The target was the sulfate transporter/antisigma-factor antagonist STAS from Saccharophagus degradans.

Target sequence: MELSTAQSGVYTLTLDEKFDFNHVGTFRTTYEKIDPKGLSKIIINFRNTRYMDSSALGMLLNLHNTLGGGSVRIELSGANEKISKILKISRFDTKFTIN

Starting minibinder: FSILSDDKIREILKALFDLDDDKKYKKSVSSIVSKLKKLVTGGPTEEDMIELFVELFELIADLMENGGESERVKQLARVMNRILRRLLD

Predicted complex (target, then binder):
């Protein structure tokens, strides 16, 4: 998975083909690189992702609880139809902006 | 209840039993056990399965953050994945 920034305070975390419990440590160390100072938006990009499990939902919730306070917006973008259903079933549209 | 076998229910209960004496998890464990009983004793609705699924992944998320045993997380995640697959069908 890859962390990038195109402008100050906006980070994009692009996921790989699988996002499951084998990625717990890597996901955490990746988003811990985000500088909370001046942070306004985090984009989680699912464009490459074909598989997600229940551990992935826990990882997203932990990201929200760690960095999603105040005016910080977390967007989940690029999800295919199957992953979008998982996100909706999990009621993540109440905590995240889903594009 | 064709989604969860008796063996999988026993796996969930084993993982929850070790957490029951921890005051941090006592409320979550009681809630999950209550929902499991409802699913076993009555014909579960899709909403019943979603509520259980949400409560379990919230527990898994907290275990991952607070140094819970990785084997316990894996056990809960395996059962949760079976519930999730059923909800997607």
């Amino acid at each position: 998975m890859e962390l990038s920034t195109a402008q100050s305070g906006v980070y994009t975390l692009t996921l790989d083909e699988k996002f499951d419990f084998n990625h717990v440590g890597t996901f955490r160390t990746t988003y811990e690189k985000i500088d909370p100072k001046g942070l306004s938006k985090i984009i989680i990009n699912f464009r490459n992702t074909r598989y997600m499990d229940s551990s992935a939902l826990g990882m997203l919730l932990n990201l929200h609880n760690t960095l999603g306070g105040g005016s910080v917006r977390i967007e989940l973008s690029g999800a295919n139809e199957k992953i979008s259903k998982i996100l909706k079933i999990s009621r993540f549209d109440t905590k995240f902006t889903i594009n | 209840f064709s989604i969860l076998s008796d063996d999988k229910i026993r796996e969930i209960l084993k993982a929850l039993f070790d957490l029951d004496d921890d005051k941090k998890y006592k409320k979550s464990v009681s809630s999950i056990v209550s929902k499991l009983k409802k699913l076993v004793t009555g014909g579960p609705t899709e909403e019943d399965m979603i509520e259980l699924f949400v409560e379990l992944f919230e527990l898994i998320a907290d275990l991952m953050e607070n140094g819970g045993e990785s084997e316990r997380v894996k056990q809960l995640a395996r059962v949760m994945n079976r519930i999730l697959r059923r909800l997607l069908d």

All structures and all effects on binding were computed rather than measured.

The first trial mutated the binder's glutamate 51 to arginine, and recognition of the target was predicted to deteriorate. Glu51, in helix 3, had made no steady contact, yet the variant could not be placed on the target with confidence. The new positive charge may have been repelled by the target's nearby Arg91. The starting design remained the template.

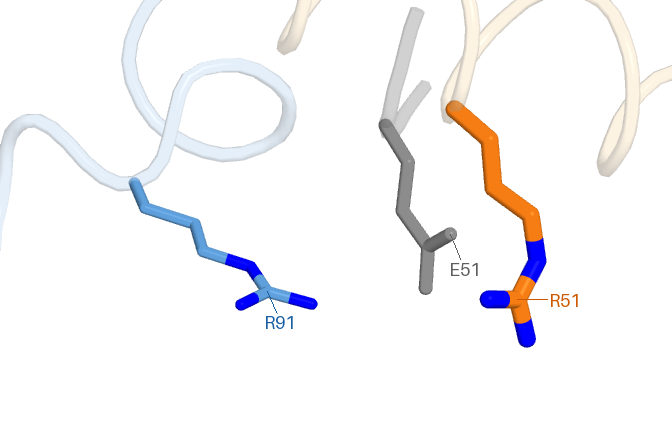
Glutamate 51 to arginine beside target Arg91, with the old side chain gray, the new one orange and the target blue. These views use one predicted model apiece and draw its polar contacts as dashes; the text follows the consensus of the predictions, so the two can differ.

With methionine 64 to valine and lysine 74 to tyrosine installed, the design was predicted to be an inferior binder. Met64 had packed against the target's Val24 and Gly58, and Lys74, in helix 4, against its Phe21. No reliable pose emerged. Short, branched valine may have lacked methionine's reach, though either mutation could have been responsible.

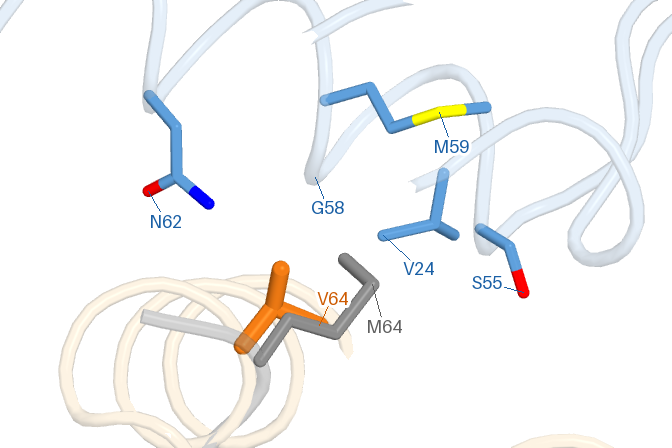
Methionine 64 to valine, overlaid on the earlier design's pose, near target Val24, Gly58 and Met59.

For glutamate 65 to aspartate, there was reason to expect binding neither stronger nor weaker. The shorter acid preserved the salt bridge to the target's Arg28 and also touched its Asn62, while the binder's Met64 picked up target Ser55. Either length of acid apparently served, and the template was left unchanged.

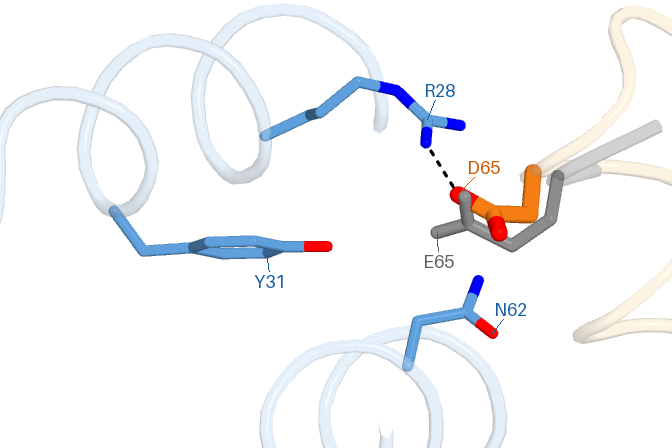
Glutamate 65 to aspartate, with target Arg28, Tyr31 and Asn62.

Glutamate 58 to leucine was likely a setback for predicted binding. Glu58 had only grazed the target's Leu61. Pairing two leucines might have seemed favorable, but the variant's placement became uncertain, and that one faint contact did not explain why.

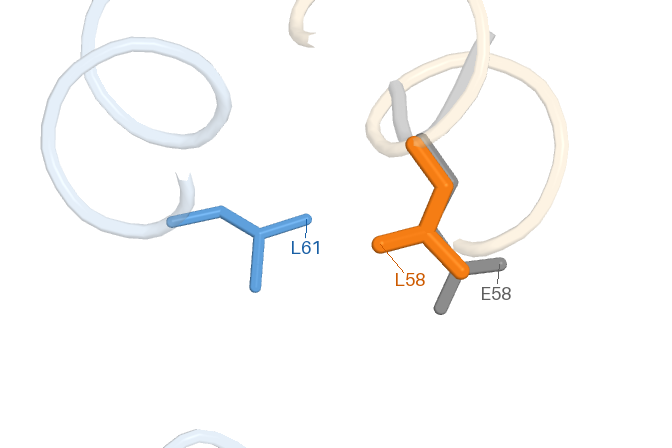
Glutamate 58 to leucine, overlaid on the earlier design's pose, beside target Leu61.

The next trial combined alanine 61 to threonine, methionine 64 to leucine and leucine 88 to phenylalanine, and the predicted verdict was worsened binding. Ala61 had rested on the target's Gly58, Met64 on its Val24 and Gly58, and Leu88 on its Lys85, Ile86 and Ile89. Added bulk or branching may have crowded these sites, but no dependable complex was obtained and no single mutation could be blamed.

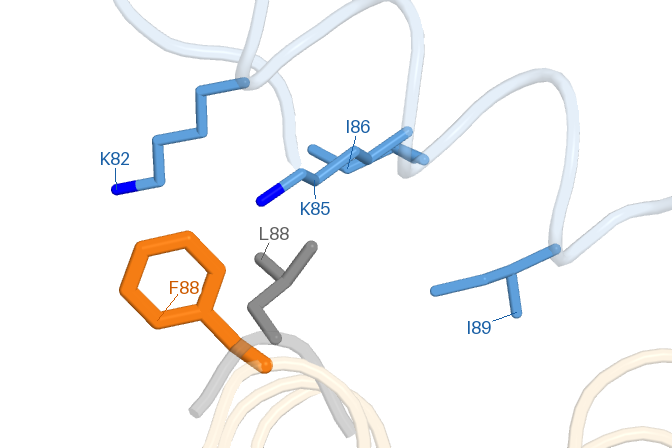
Leucine 88 to phenylalanine, overlaid on the earlier design's pose, near target Lys85, Ile86 and Ile89.

Set against the template, phenylalanine 57 to leucine, methionine 80 to phenylalanine and leucine 88 to tyrosine together underperformed in the prediction. The binder's Phe57 had lain against target Leu57, Ser90 and Phe92, and its Met80 against target Ser54. The set removed a ring from a largely hydrophobic patch and put rings where aliphatic chains had fitted. Any of these changes might have caused the uncertain pose that followed.

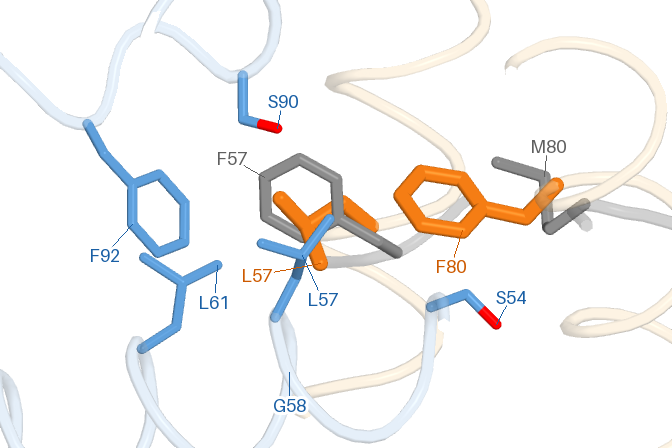
Phenylalanine 57 to leucine and methionine 80 to phenylalanine, with target Ser54, Leu57, Ser90 and Phe92.

When alanine 61 to serine was made alone, predicted recognition deteriorated. Ala61 had packed on the target's Gly58 and formed a hydrogen bond involving backbone with its Asn62, whereas the serine variant found no convincing pose. Glycine lets a neighboring helix approach closely, so there was perhaps little room for a hydroxyl. The earlier threonine result was consistent with this.

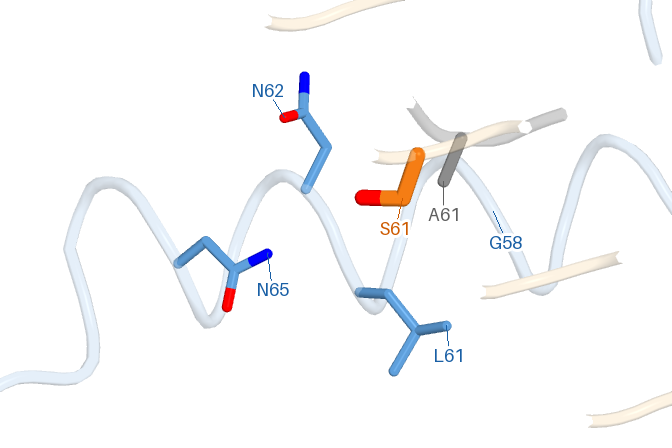
Alanine 61 to serine, with target Gly58, Leu61 and Asn62.

With leucine 84 to glycine installed, the design was modelled as a far inferior binder. Leu84 had packed against the target's Ile86, and without it the binder could not be positioned reliably. Glycine removed the whole hydrophobic side chain and, being a poor helix former, may also have loosened helix 4.

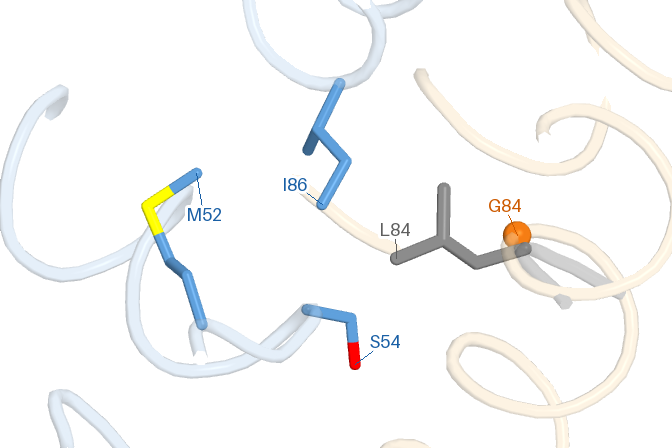
Leucine 84 to glycine, overlaid on the earlier design's pose, near target Met52, Ser54 and Ile86.

Glutamate 65 to tyrosine with leucine 87 to isoleucine gave reason to expect about the same binding strength. Tyr65 traded the salt bridge with target Arg28 for a backbone hydrogen bond to that residue and packing on target Asn62. Ile87 met the target's Ile89 just as leucine had. The salt bridge therefore seemed replaceable, but neither mutation was carried forward.

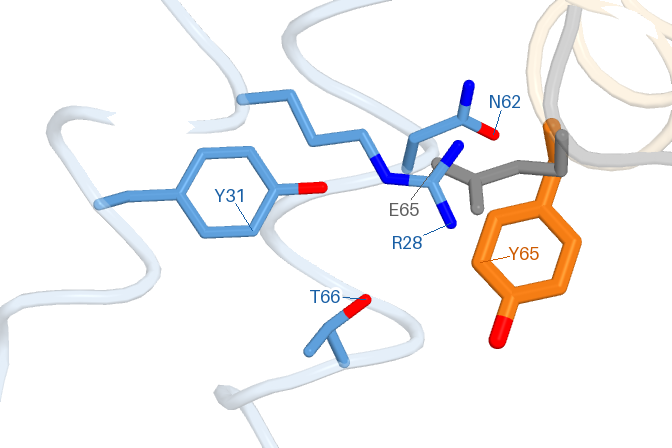
Glutamate 65 to tyrosine, with target Arg28, Tyr31, Asn62 and Thr66.

Phenylalanine 57 to tyrosine was likely a large improvement in predicted binding. The ring kept its contacts with the target's Leu57, Ser90 and Phe92, reached its Leu61 as well, and formed a hydrogen bond to the backbone of Ser90. Nearby, the binder's Ala61 gained target Leu61, and its Met64 exchanged target Gly58 for Ser55. The added hydroxyl probably anchored the ring to a polar partner without sacrificing hydrophobic packing. This variant became the template.

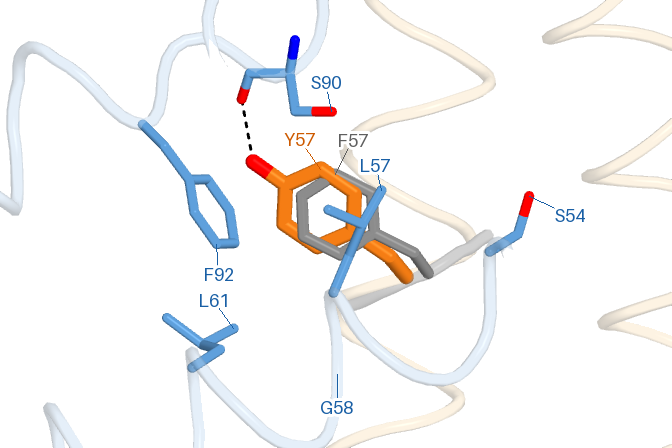
Phenylalanine 57 to tyrosine, with target Leu57, Leu61, Ser90 and Phe92.

For glutamate 51 to aspartate, asparagine 81 to aspartate and leucine 88 to valine, the predicted verdict was improved binding. Glu51 had only brushed the target's Arg91, but Asp51 formed a salt bridge with it, supporting the charge explanation for the first trial. Asp81 kept and extended asparagine's hydrogen bonding to target Ser54, although it lay near the like charge of target Asp53. Val88 held the target's Lys85 and Ile89 and added Ile86, which leucine had not touched in this template. The credit could not be divided, and all three mutations entered the template.

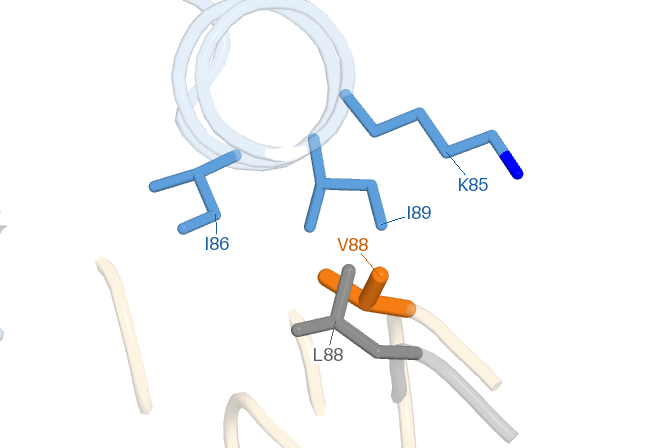
Leucine 88 to valine, with target Lys85, Ile86 and Ile89.

Valine 73 to alanine with alanine 77 to arginine fell far short of the template in the prediction. Shortening Val73 removed its packing on the target's Phe21. Ala77 had only skimmed target Ser54 and Ser55, while Arg77 reached Phe21 and made a backbone hydrogen bond with Ser54. Helix 3 meanwhile lost contacts with the target's Leu57, Leu61 and Ile89, suggesting that the pair had shifted the binder at a cost the new contacts did not repay.

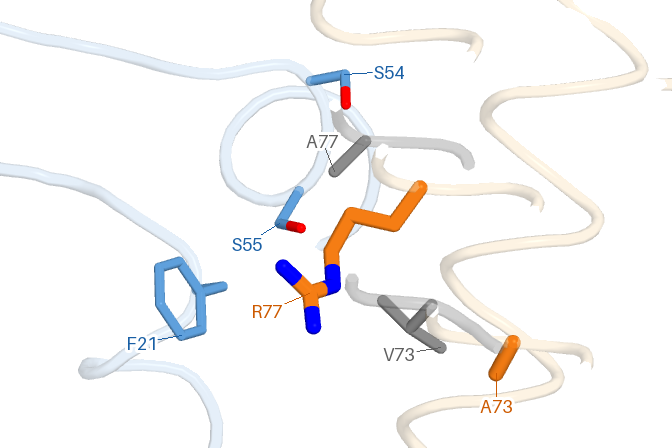
Valine 73 to alanine and alanine 77 to arginine, with target Phe21, Ser54 and Ser55.

When methionine 64 to arginine was made, recognition was predicted to deteriorate sharply. In this template Met64 had packed on the target's Val24, Ser55 and Met59, whereas arginine kept only a glancing contact with Ser55. The binder's Ala61 and Val73 also lost contacts. A charged group probably suited this largely nonpolar site poorly. Since valine and leucine had also appeared here in weaker variants, methionine's unbranched shape may have mattered too.

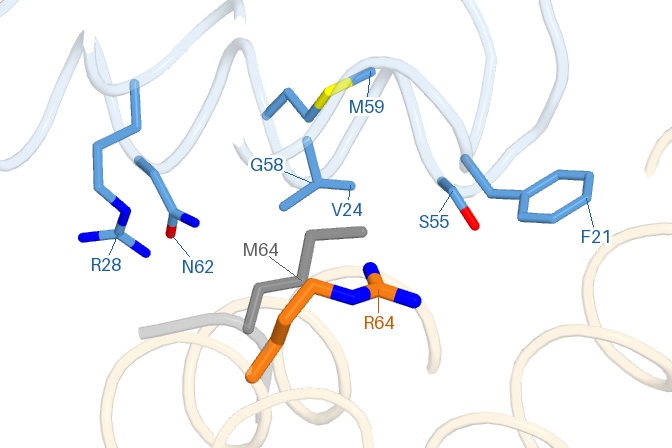
Methionine 64 to arginine, with target Val24, Arg28, Ser55 and Met59.

With tyrosine 57 to histidine and valine 88 to asparagine installed, the design was expected to be a much poorer binder. His57 still touched the target's Leu57, Leu61 and Phe92 but lost Ser90 and its hydrogen bond. Asn88 kept target Lys85, adding a backbone hydrogen bond, but gave up target Ile86 and Ile89. Both mutations put more polar groups against hydrophobic surfaces, and either could have driven the decline.

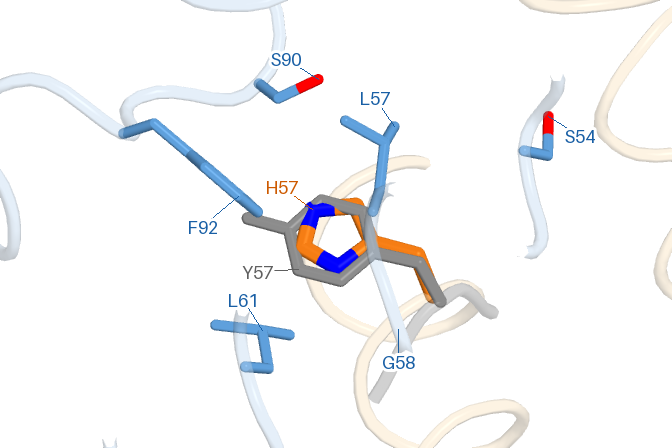
Tyrosine 57 to histidine, with target Leu57, Leu61, Ser90 and Phe92.

There was reason to expect that methionine 80 to glutamine made binding much weaker. Gln80 still packed on the target's Ser54, but the binder's Ile50 lost target Ile89 and its Val88 lost target Ile86. These small changes hardly accounted for so large a drop. Possibly the polar amide was poorly satisfied in a space that methionine had filled well.

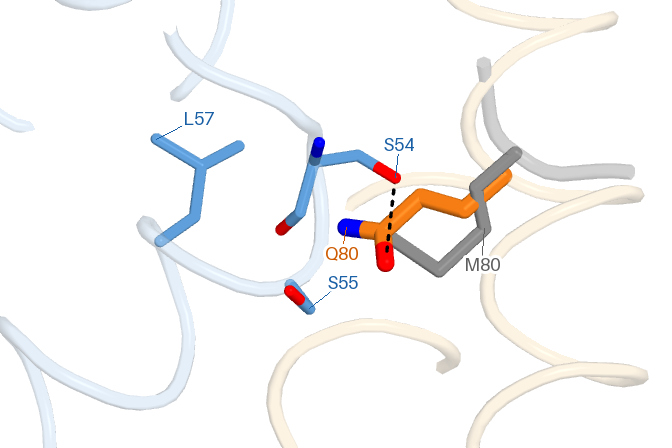
Methionine 80 to glutamine, with target Ser54, Ser55 and Leu57.

Lysine 24 to arginine with glutamate 65 to aspartate was likely an improvement in predicted binding. Position 24, in a binder loop, had no steady target contact before or after. Glu65 had only grazed the target's Arg28 and Asn62 in this template, and Asp65 formed both a salt bridge and a backbone hydrogen bond with Arg28. That offered a plausible explanation, but aspartate alone had been neutral in the starting design, so neither mutation could be given the credit. Both were kept.

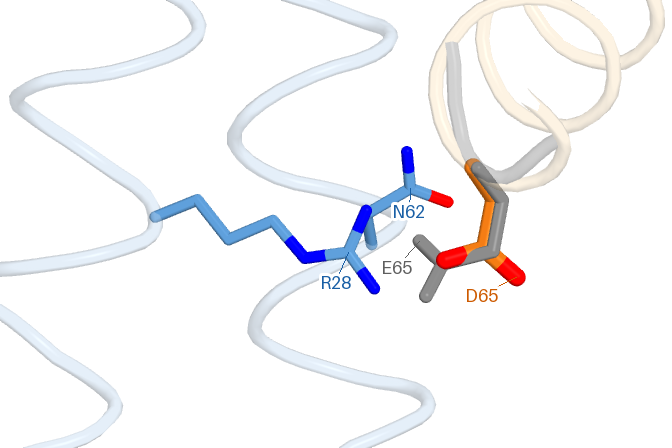
Glutamate 65 to aspartate, with target Arg28 and Asn62.

This variant was the best overall, with a confidently modelled interface and far better predicted binding than the start. It carried Arg24, Asp51, Tyr57, Asp65, Asp81 and Val88.

Final sequence: FSILSDDKIREILKALFDLDDDKRYKKSVSSIVSKLKKLVTGGPTEEDMIDLFVELYELIADLMDNGGESERVKQLARVMDRILRRLVD

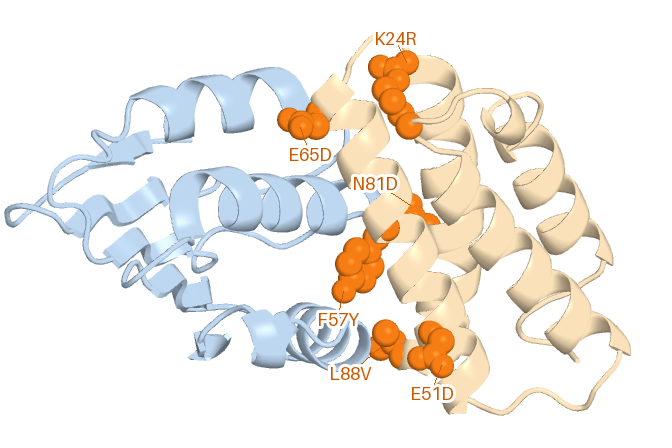
The whole final complex, with the target pale blue, the binder pale orange and side chains that differ from the start as orange spheres.

The predictions favored a hydrophobic center on the binder's helices 3 and 4. The clearest gain came from tyrosine at position 57, packing on the target's Leu57, Leu61 and Phe92 while hydrogen bonding to its Ser90 backbone. Around it, they favored small Ala61 against target Gly58, flexible Met64 against target Val24 and Met59, and Met80 beside target Ser54. Aliphatic side chains at binder positions 84, 87 and 88 suited the target's Lys85, Ile86 and Ile89, and the binder's Val73 and Lys74 covered target Phe21.

At the edges, the favored design set Asp51 and Asp65 opposite the target's Arg91 and Arg28, and Asp81 in hydrogen bonds with its Ser54, although these gains came only in combinations. The predictions argued against arginine at binder positions 51 or 64, leucine at 58, serine at 61, glutamine at 80 and glycine at 84. Less certainly, they disfavored smaller side chains at 57 or 73, arginine at 77, and aromatic or polar residues at 88.